The target is an Ecp2 effector protein domain-containing protein from Pleosporales.

Target sequence: MRGLSLTRTTTTLLLALGAGLATGDDTVTSGRIKVQLFAAPGYLSEVSVDAYNNVCLSLDNNLIDGLVQSILVGGHDVATVLQRNDSWNCRFYDNYDCEGDMDTYLTVPDGVNNLGSYGWATRIHGLRCRNFDLGDD

Starting minibinder sequence: MDVKFLKKIVTKNYIKYIFEVDGNEVVIEKAKKAKKEDEYYIENADSISSKSSFEEVKEIEKKAVEILKEKGLI

Here is the predicted structure of the unmutated complex.
Amino acid sequence: MRGLSLTRTTTTLLLALGAGLATGDDTVTSGRIKVQLFAAPGYLSEVSVDAYNNVCLSLDNNLIDGLVQSILVGGHDVATVLQRNDSWNCRFYDNYDCEGDMDTYLTVPDGVNNLGSYGWATRIHGLRCRNFDLGDD
Amino acid sequence: MDVKFLKKIVTKNYIKYIFEVDGNEVVIEKAKKAKKEDEYYIENADSISSKSSFEEVKEIEKKAVEILKEKGLI
């Protein structure tokens, strides 16, 4: 065996795992909610975006554009998302401008494990989130 | 599709309307302060989505709102 120290190998593995966990911070505020977009079903291959109240976030020029297959809203794992106690919800649009009636978007309050079950894998190009505690105006 | 209203539940931030759709429990939800008819959505879509298309989800949402209006609940 090539004399690799246990400390060196163990440290490298732990650092890789720790780096994957260092994405969380303040995920929900009154004016902004973090949305986790995933390139695979089951919350794998995460990209985090910031959605501001009632502002369309276009995925144009985002690497996740056309690749979204699962979603978590306001948290990095299901348990955190389900423990949310706020009035945020998000609409995910099949267009870049967040336009159209309810046939153009999917409303996701917490998350979706597999957008492919709806036929919406890869269809999302924009999102608009609202905090209903701030009102419509 | 057979859509039947069962009950209303009021929470701190949301109003939930429990329906039965073809034998499955469906939760139609809105933020308590939401005022528009297009702000009702299925809260438990993942629990029914293994067989439901996007078109069925939207049909259920629209039908649920129609039933709530007919009953005077909204």

Every structure and binding outcome here is a computed prediction, and none has been measured.

## Candidate 1: S50G+S52F

The binder's Ser50, in its first helix, has no lasting target contact, and Ser52, in the following loop, only grazes the target's Ser117 and Tyr118. How would S50G+S52F change the interaction?

It is predicted to weaken it greatly, leaving no reliable bound arrangement. Glycine may loosen the helix, but the contacts do not explain the loss. The starting design remains the baseline, the best so far, on which each candidate is built.

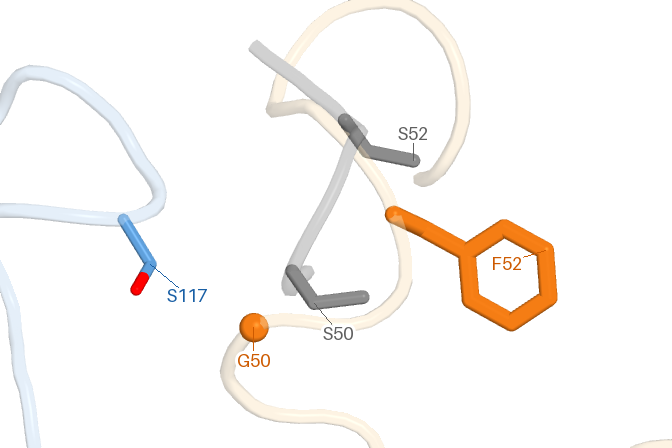
S50G+S52F is shown with old side chains in gray, new ones in orange and the target's Ser117 in blue. The close-ups each come from a single predicted structure, whose polar contacts are dashed; the text counts only contacts that most of the models share.

## Candidate 2: S49A+S52F

Ser49, in the binder's first helix, rests against the target's Tyr118, which Ser52 also brushes. With S49A+S52F, does the binder become less sticky?

Yes, it is predicted to be far less sticky, with no dependable placement on the target. The original contacts offer no clear reason, and the baseline stays.

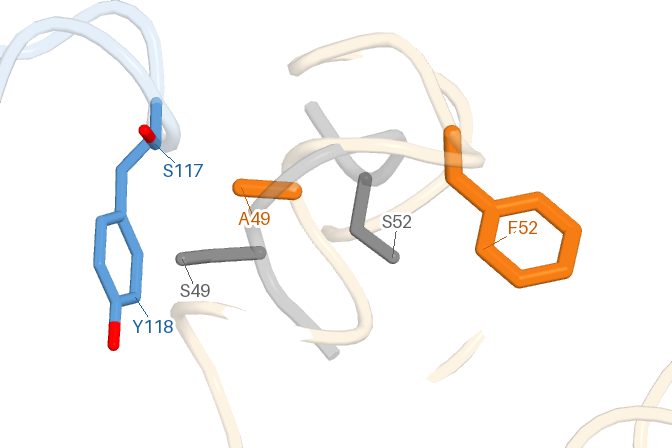
S49A+S52F appears beside the target's Ser117 and Tyr118.

## Candidate 3: D38Y+K62V

The binder's loop residue Asp38 forms a salt bridge with the target's Arg91, and its backbone hydrogen-bonds to Arg91 and Tyr105. Lys62, in the binder's second helix, touches the target's Met102 and pairs with Asp103. Is D38Y+K62V bad news for binding?

Yes, the prediction is very bad news: no convincing complex emerges. Neither replacement is charged, so losing the salt bridges is a plausible cause. Both changes are dropped.

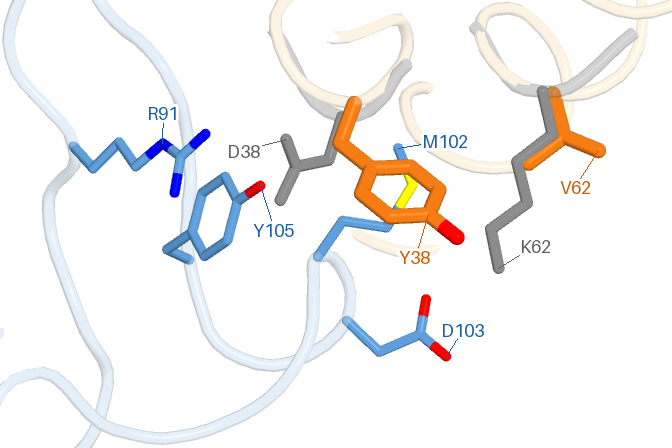
D38Y+K62V is overlaid on the baseline pose, with the target's Arg91, Met102, Asp103 and Tyr105.

## Candidate 4: D46Y+F54V

The binder's Asp46, in the first helix, touches the target's Val112 and hydrogen-bonds with Asn113 and Tyr118. Its Phe54, in the second helix, nestles among the target's Asp103, Tyr105, Leu106, Tyr118 and Trp120. Does D46Y+F54V favor binding or disfavor it?

It strongly disfavors predicted binding, and the binder's position becomes uncertain. Valine probably cannot fill that largely aromatic pocket, while tyrosine may not reproduce aspartate's polar contacts. The baseline stands.

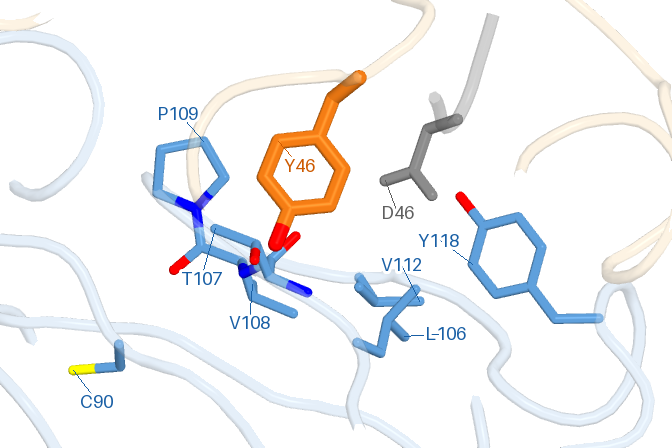
D46Y is overlaid on the baseline pose near the target's Leu106, Pro109, Val112 and Tyr118.

## Candidate 5: E39A+Y41L

In a binder loop, Glu39 forms a salt bridge with the target's Arg130 and leans on Phe132. The binder's nearby Tyr41 covers the target's Thr107 and Pro109. Does E39A+Y41L improve complementarity?

No, computed binding worsens sharply, and no trustworthy fit is found. Removing a charge and a broad ring together likely leaves this loop too little grip. Neither change is kept.

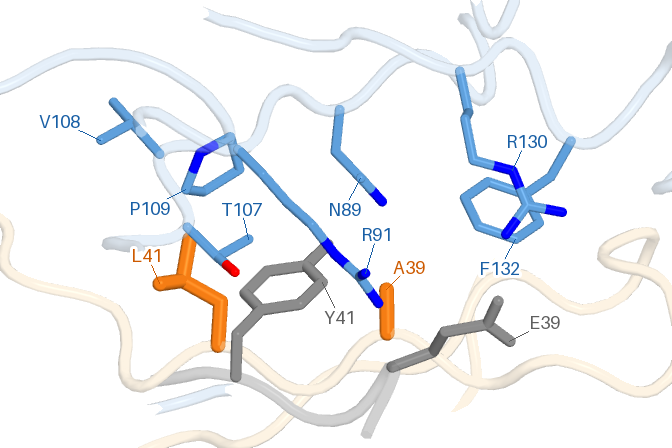
E39A+Y41L is overlaid on the baseline pose, with the target's Thr107, Pro109, Arg130 and Phe132.

## Candidate 6: D46S+F54Y

The binder's Asp46 hydrogen-bonds to the backbone of the target's Asn113, while its Phe54 sits against the target's Leu106, Trp120 and their neighbors. How would D46S+F54Y alter the interaction?

It is expected to weaken it severely, with no well-defined binding mode. Serine may be too short for that bond, or tyrosine's hydroxyl may be costly to bury. The baseline is unchanged.

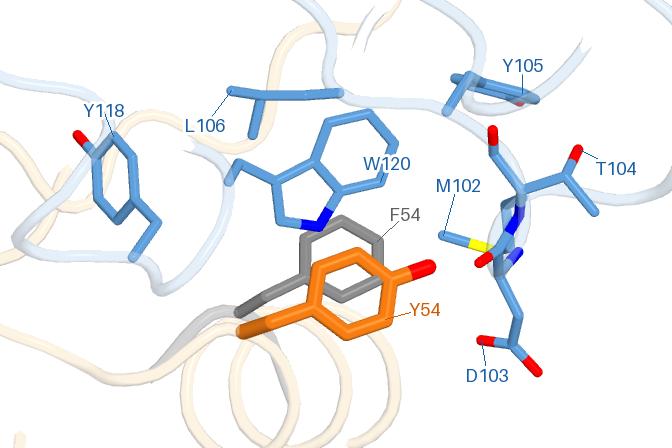
F54Y is overlaid on the baseline pose among the target's Asp103, Tyr105, Leu106, Tyr118 and Trp120.

## Candidate 7: Y14K+A45L

Tyr14, on the binder's second strand, hydrogen-bonds to the target's backbone at Asp86 and Trp88. Ala45, in the binder's first helix, touches the target's Tyr118 and bonds to it through its own backbone. Does Y14K+A45L make the binder less sticky?

No, it is predicted to become much stickier. Leu45 keeps alanine's contacts and also reaches the target's Val112, whereas Lys14 merely skims the target's Asp86 and Pro109. Elsewhere, the binder's Ser49 gains a backbone hydrogen bond to the target's Tyr118, and its Lys33 loses a salt bridge to the target's Asp133.

Leucine probably fills a hydrophobic patch that alanine leaves open, although the two changes are not tested separately. Both enter the new baseline.

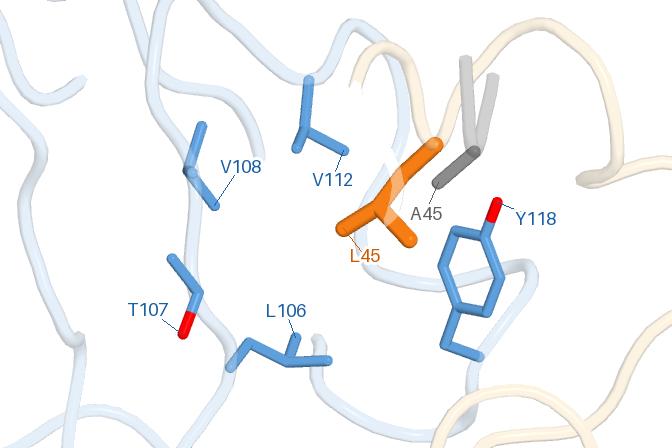
A45L is shown with the target's Leu106, Val112 and Tyr118.

## Candidate 8: S49A+S52F

In this baseline, the binder's Ser49 both touches the target's Tyr118 and makes a backbone hydrogen bond to it, while its Ser52 remains at the fringe. Is S49A+S52F bad news for binding here?

No, it is good news for predicted binding, and both changes join the baseline. Ala49 keeps serine's contacts, and Phe52 only brushes Tyr118. The binder's Leu45 trades the target's Val112 for Leu106, its Lys62 loses a salt bridge, and its Glu43 nears the target's like-charged Asp110.

Alanine may steady the helix, but these contacts do not clearly explain the gain. Since the same pair fares badly in candidate 2, its value appears to depend on having Y14K+A45L in place.

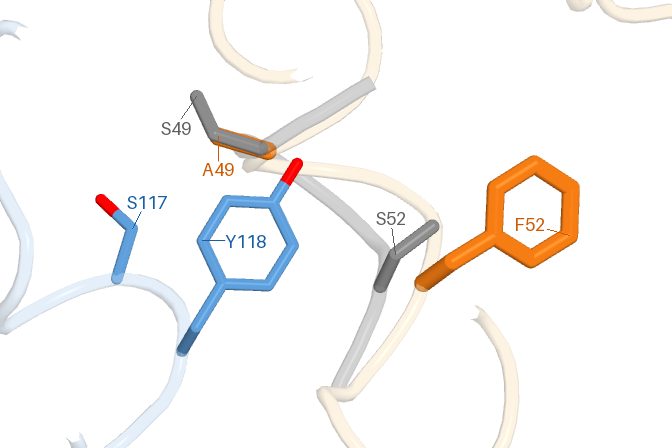
S49A+S52F is drawn with the target's Ser117 and Tyr118.

## Candidate 9: D46N+K58W

The binder's Asp46 now lies against the target's Val112 and Asn113, bonding to the latter's backbone. Lys58, in the binder's second helix, hydrogen-bonds to the target's backbone at Met102 and Tyr105. Does D46N+K58W favor binding or disfavor it?

The prediction disfavors it heavily and gives no credible complex. Bulky tryptophan is unlikely to mimic lysine's flexible reach, and neutral asparagine may accept a backbone hydrogen bond less strongly. The pair is set aside.

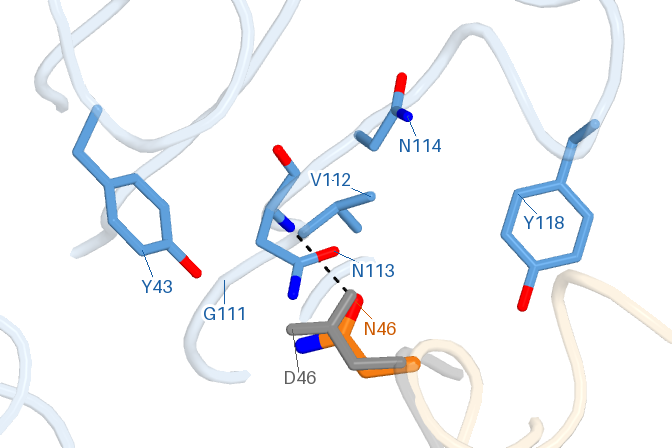
D46N appears with the target's Val112, Asn113, Asn114 and Tyr118.

## Candidate 10: I42N+D46M

The binder's loop residue Ile42 scarcely meets the target's Thr107, while its Asp46 holds the target loop at Val112 and Asn113. Does I42N+D46M improve the fit?

No, modeled binding is far worse. Asn42 grazes the target's Pro109, and Met46 lies against the target's Asp110 and Gly111 instead. The binder's Asn13 and Leu45 also lose hydrogen bonds. Methionine's inability to replace aspartate's bond may contribute, and the baseline holds.

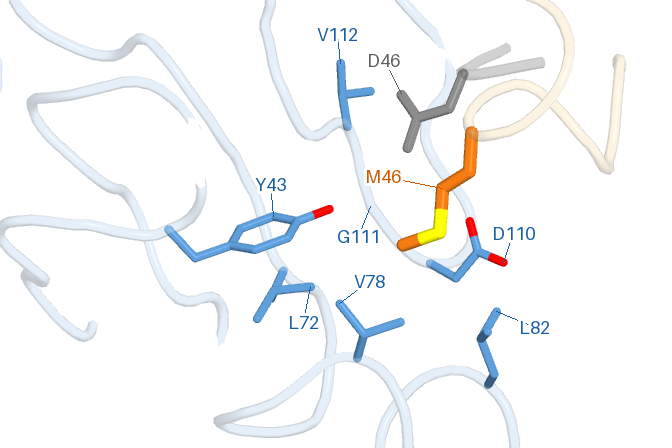
D46M is shown with the target's Asp110, Gly111 and Val112.

## Candidate 11: Y41N+A49S

The binder's Tyr41 lies across the target's Thr107 and Pro109, and its Ala49 meets the target's Tyr118. What would Y41N+A49S do to the interaction?

It is predicted to weaken it drastically, leaving the docking unresolved. Serine at 49 is compatible with earlier baselines, so suspicion falls more on losing the tyrosine ring, a good partner for proline. Neither change carries forward.

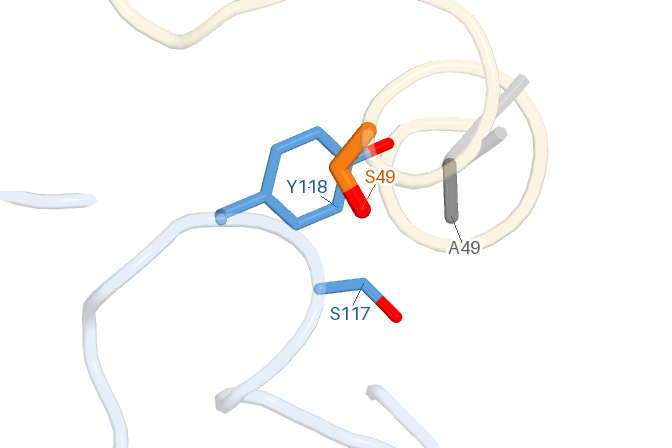
A49S is overlaid on the baseline pose beside the target's Ser117 and Tyr118.

## Candidate 12: A49V+K58I

The binder's Ala49 sits against the target's Tyr118, and its Lys58 touches the target's Met102 while bonding to the backbone there and at Tyr105. With A49V+K58I, does the binder become less sticky?

Yes, much less by prediction, with no settled position on the target. Isoleucine lacks lysine's hydrogen-bonding amine, and both replacements branch close to the backbone, which helices tend to dislike. The baseline remains.

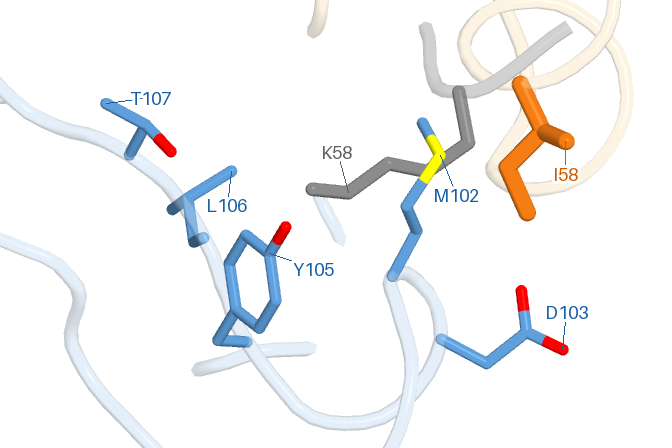
K58I is overlaid on the baseline pose near the target's Met102, Asp103 and Tyr105.

## Candidate 13: Y41S+L45W

The binder's Tyr41 rests on the target's Thr107 and Pro109, and its Leu45 on the target's Leu106 and Tyr118. Is Y41S+L45W bad news for binding?

Yes, predicted binding falls steeply, and no bound arrangement can be trusted. Serine gives up the ring's surface, and tryptophan may overfill the space that leucine occupies. Both are discarded.

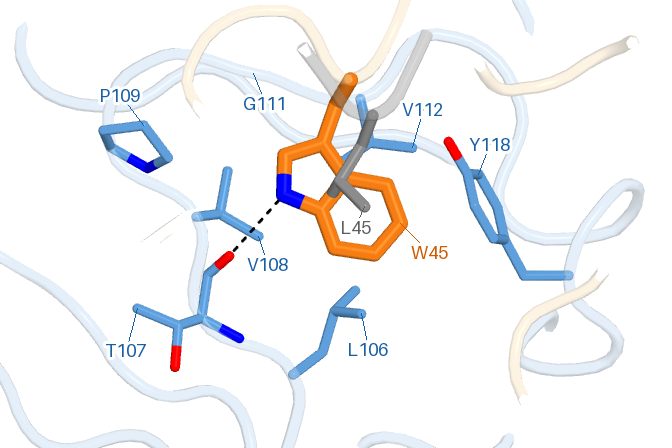
L45W appears among the target's Leu106, Pro109, Val112 and Tyr118.

## Candidate 14: N13Y+I42N

Asn13, in a binder loop, hydrogen-bonds to the target's Asn85 and touches Asp86. The binder's Ile42 hardly reaches the target's Thr107. Does N13Y+I42N favor binding or disfavor it?

It greatly disfavors computed binding, with no reliable placement. Tyrosine may disrupt a compact polar contact, or Ile42 may support the binder's own fold. The baseline is retained.

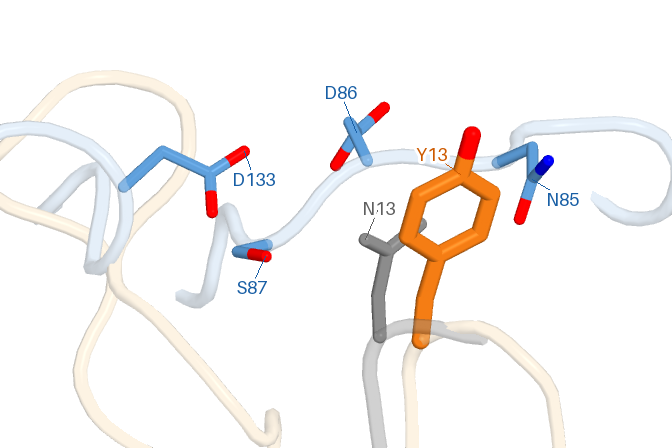
N13Y is overlaid on the baseline pose by the target's Asn85, Asp86 and Ser87.

## Candidate 15: L45V+D46L

The binder's Leu45 contacts the target's Leu106 and Tyr118, while its Asp46 engages the target's Val112 and Asn113. Does L45V+D46L improve complementarity?

No, predicted binding worsens greatly, and the binder shifts. Val45 moves onto the target's Val108 and Pro109, and Leu46 onto the target's Val78, Asp110 and Gly111. The binder's Asn13 loses its contacts. New backbone hydrogen bonds form but apparently cannot replace the original anchoring, so the baseline stays.

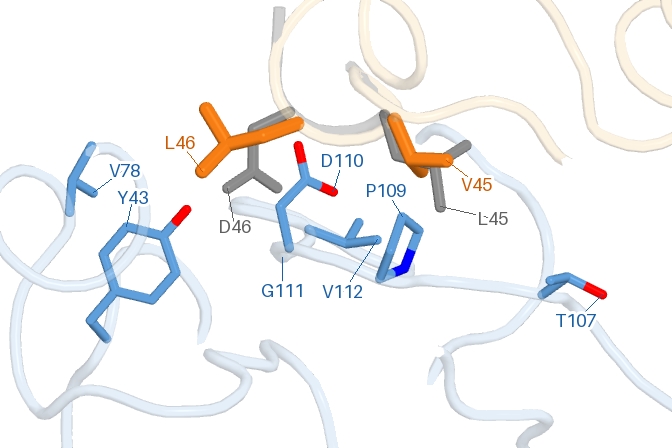
L45V+D46L is shown with the old binder laid onto the new pose, near the target's Val78, Pro109, Asp110 and Gly111.

## Candidate 16: D38E+A49I

The binder's Asp38 holds the target's Arg91 through a salt bridge and a backbone hydrogen bond, and its Ala49 touches the target's Tyr118. How would D38E+A49I change the interaction?

It is expected to weaken it greatly. Glu38 keeps the backbone bond but loses the salt bridge, and the binder's Glu39 pairs with Arg91 instead. Ile49 adds contact with the target's Asn114 and Ser117. The larger side chains may strain the fit despite these extra contacts. Neither is adopted.

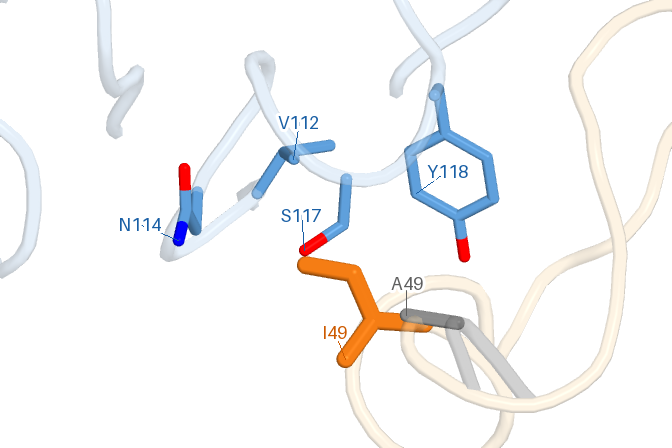
A49I is drawn with the target's Asn114, Ser117 and Tyr118.

## What the predictions favor

The best design overall is candidate 8, which carries Y14K+A45L+S49A+S52F and is predicted to bind far better than the start.

Final sequence: MDVKFLKKIVTKNKIKYIFEVDGNEVVIEKAKKAKKEDEYYIENLDSIASKFSFEEVKEIEKKAVEILKEKGLI

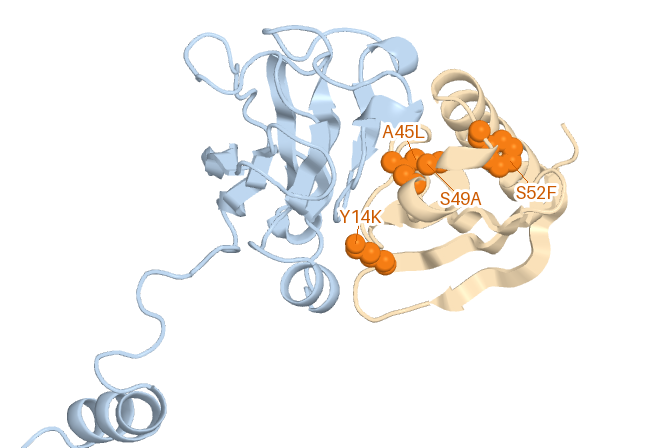
The whole final complex shows the target in pale blue, the binder in pale orange and side chains that differ from the start as orange spheres.

The predictions favor a hydrophobic face around the target's Leu106 and Tyr118, made of the binder's mid-sized Leu45, small Ala49, aromatic Phe54 and Val57. The binder's Tyr41 supplies a ring for the target's Thr107 and Pro109, while its Ala31, Lys33 and Ala34 cover the target's Phe132.

Around this face, they favor polar side chains of the right reach: the binder's Asn13, Asp38 and Glu39 for the target's Asn85, Arg91 and Arg130 respectively, and its Asp46 and Lys58 for the target's backbone.

Because all changes come in pairs, advice on single positions is an inference. On the binder, the predictions argue against replacing Asp38, Asp46 or Phe54, removing the ring at 41 or the amine at 58, and placing branched side chains at 49 or glycine at 50. At 45, they favor leucine's size over valine's or tryptophan's.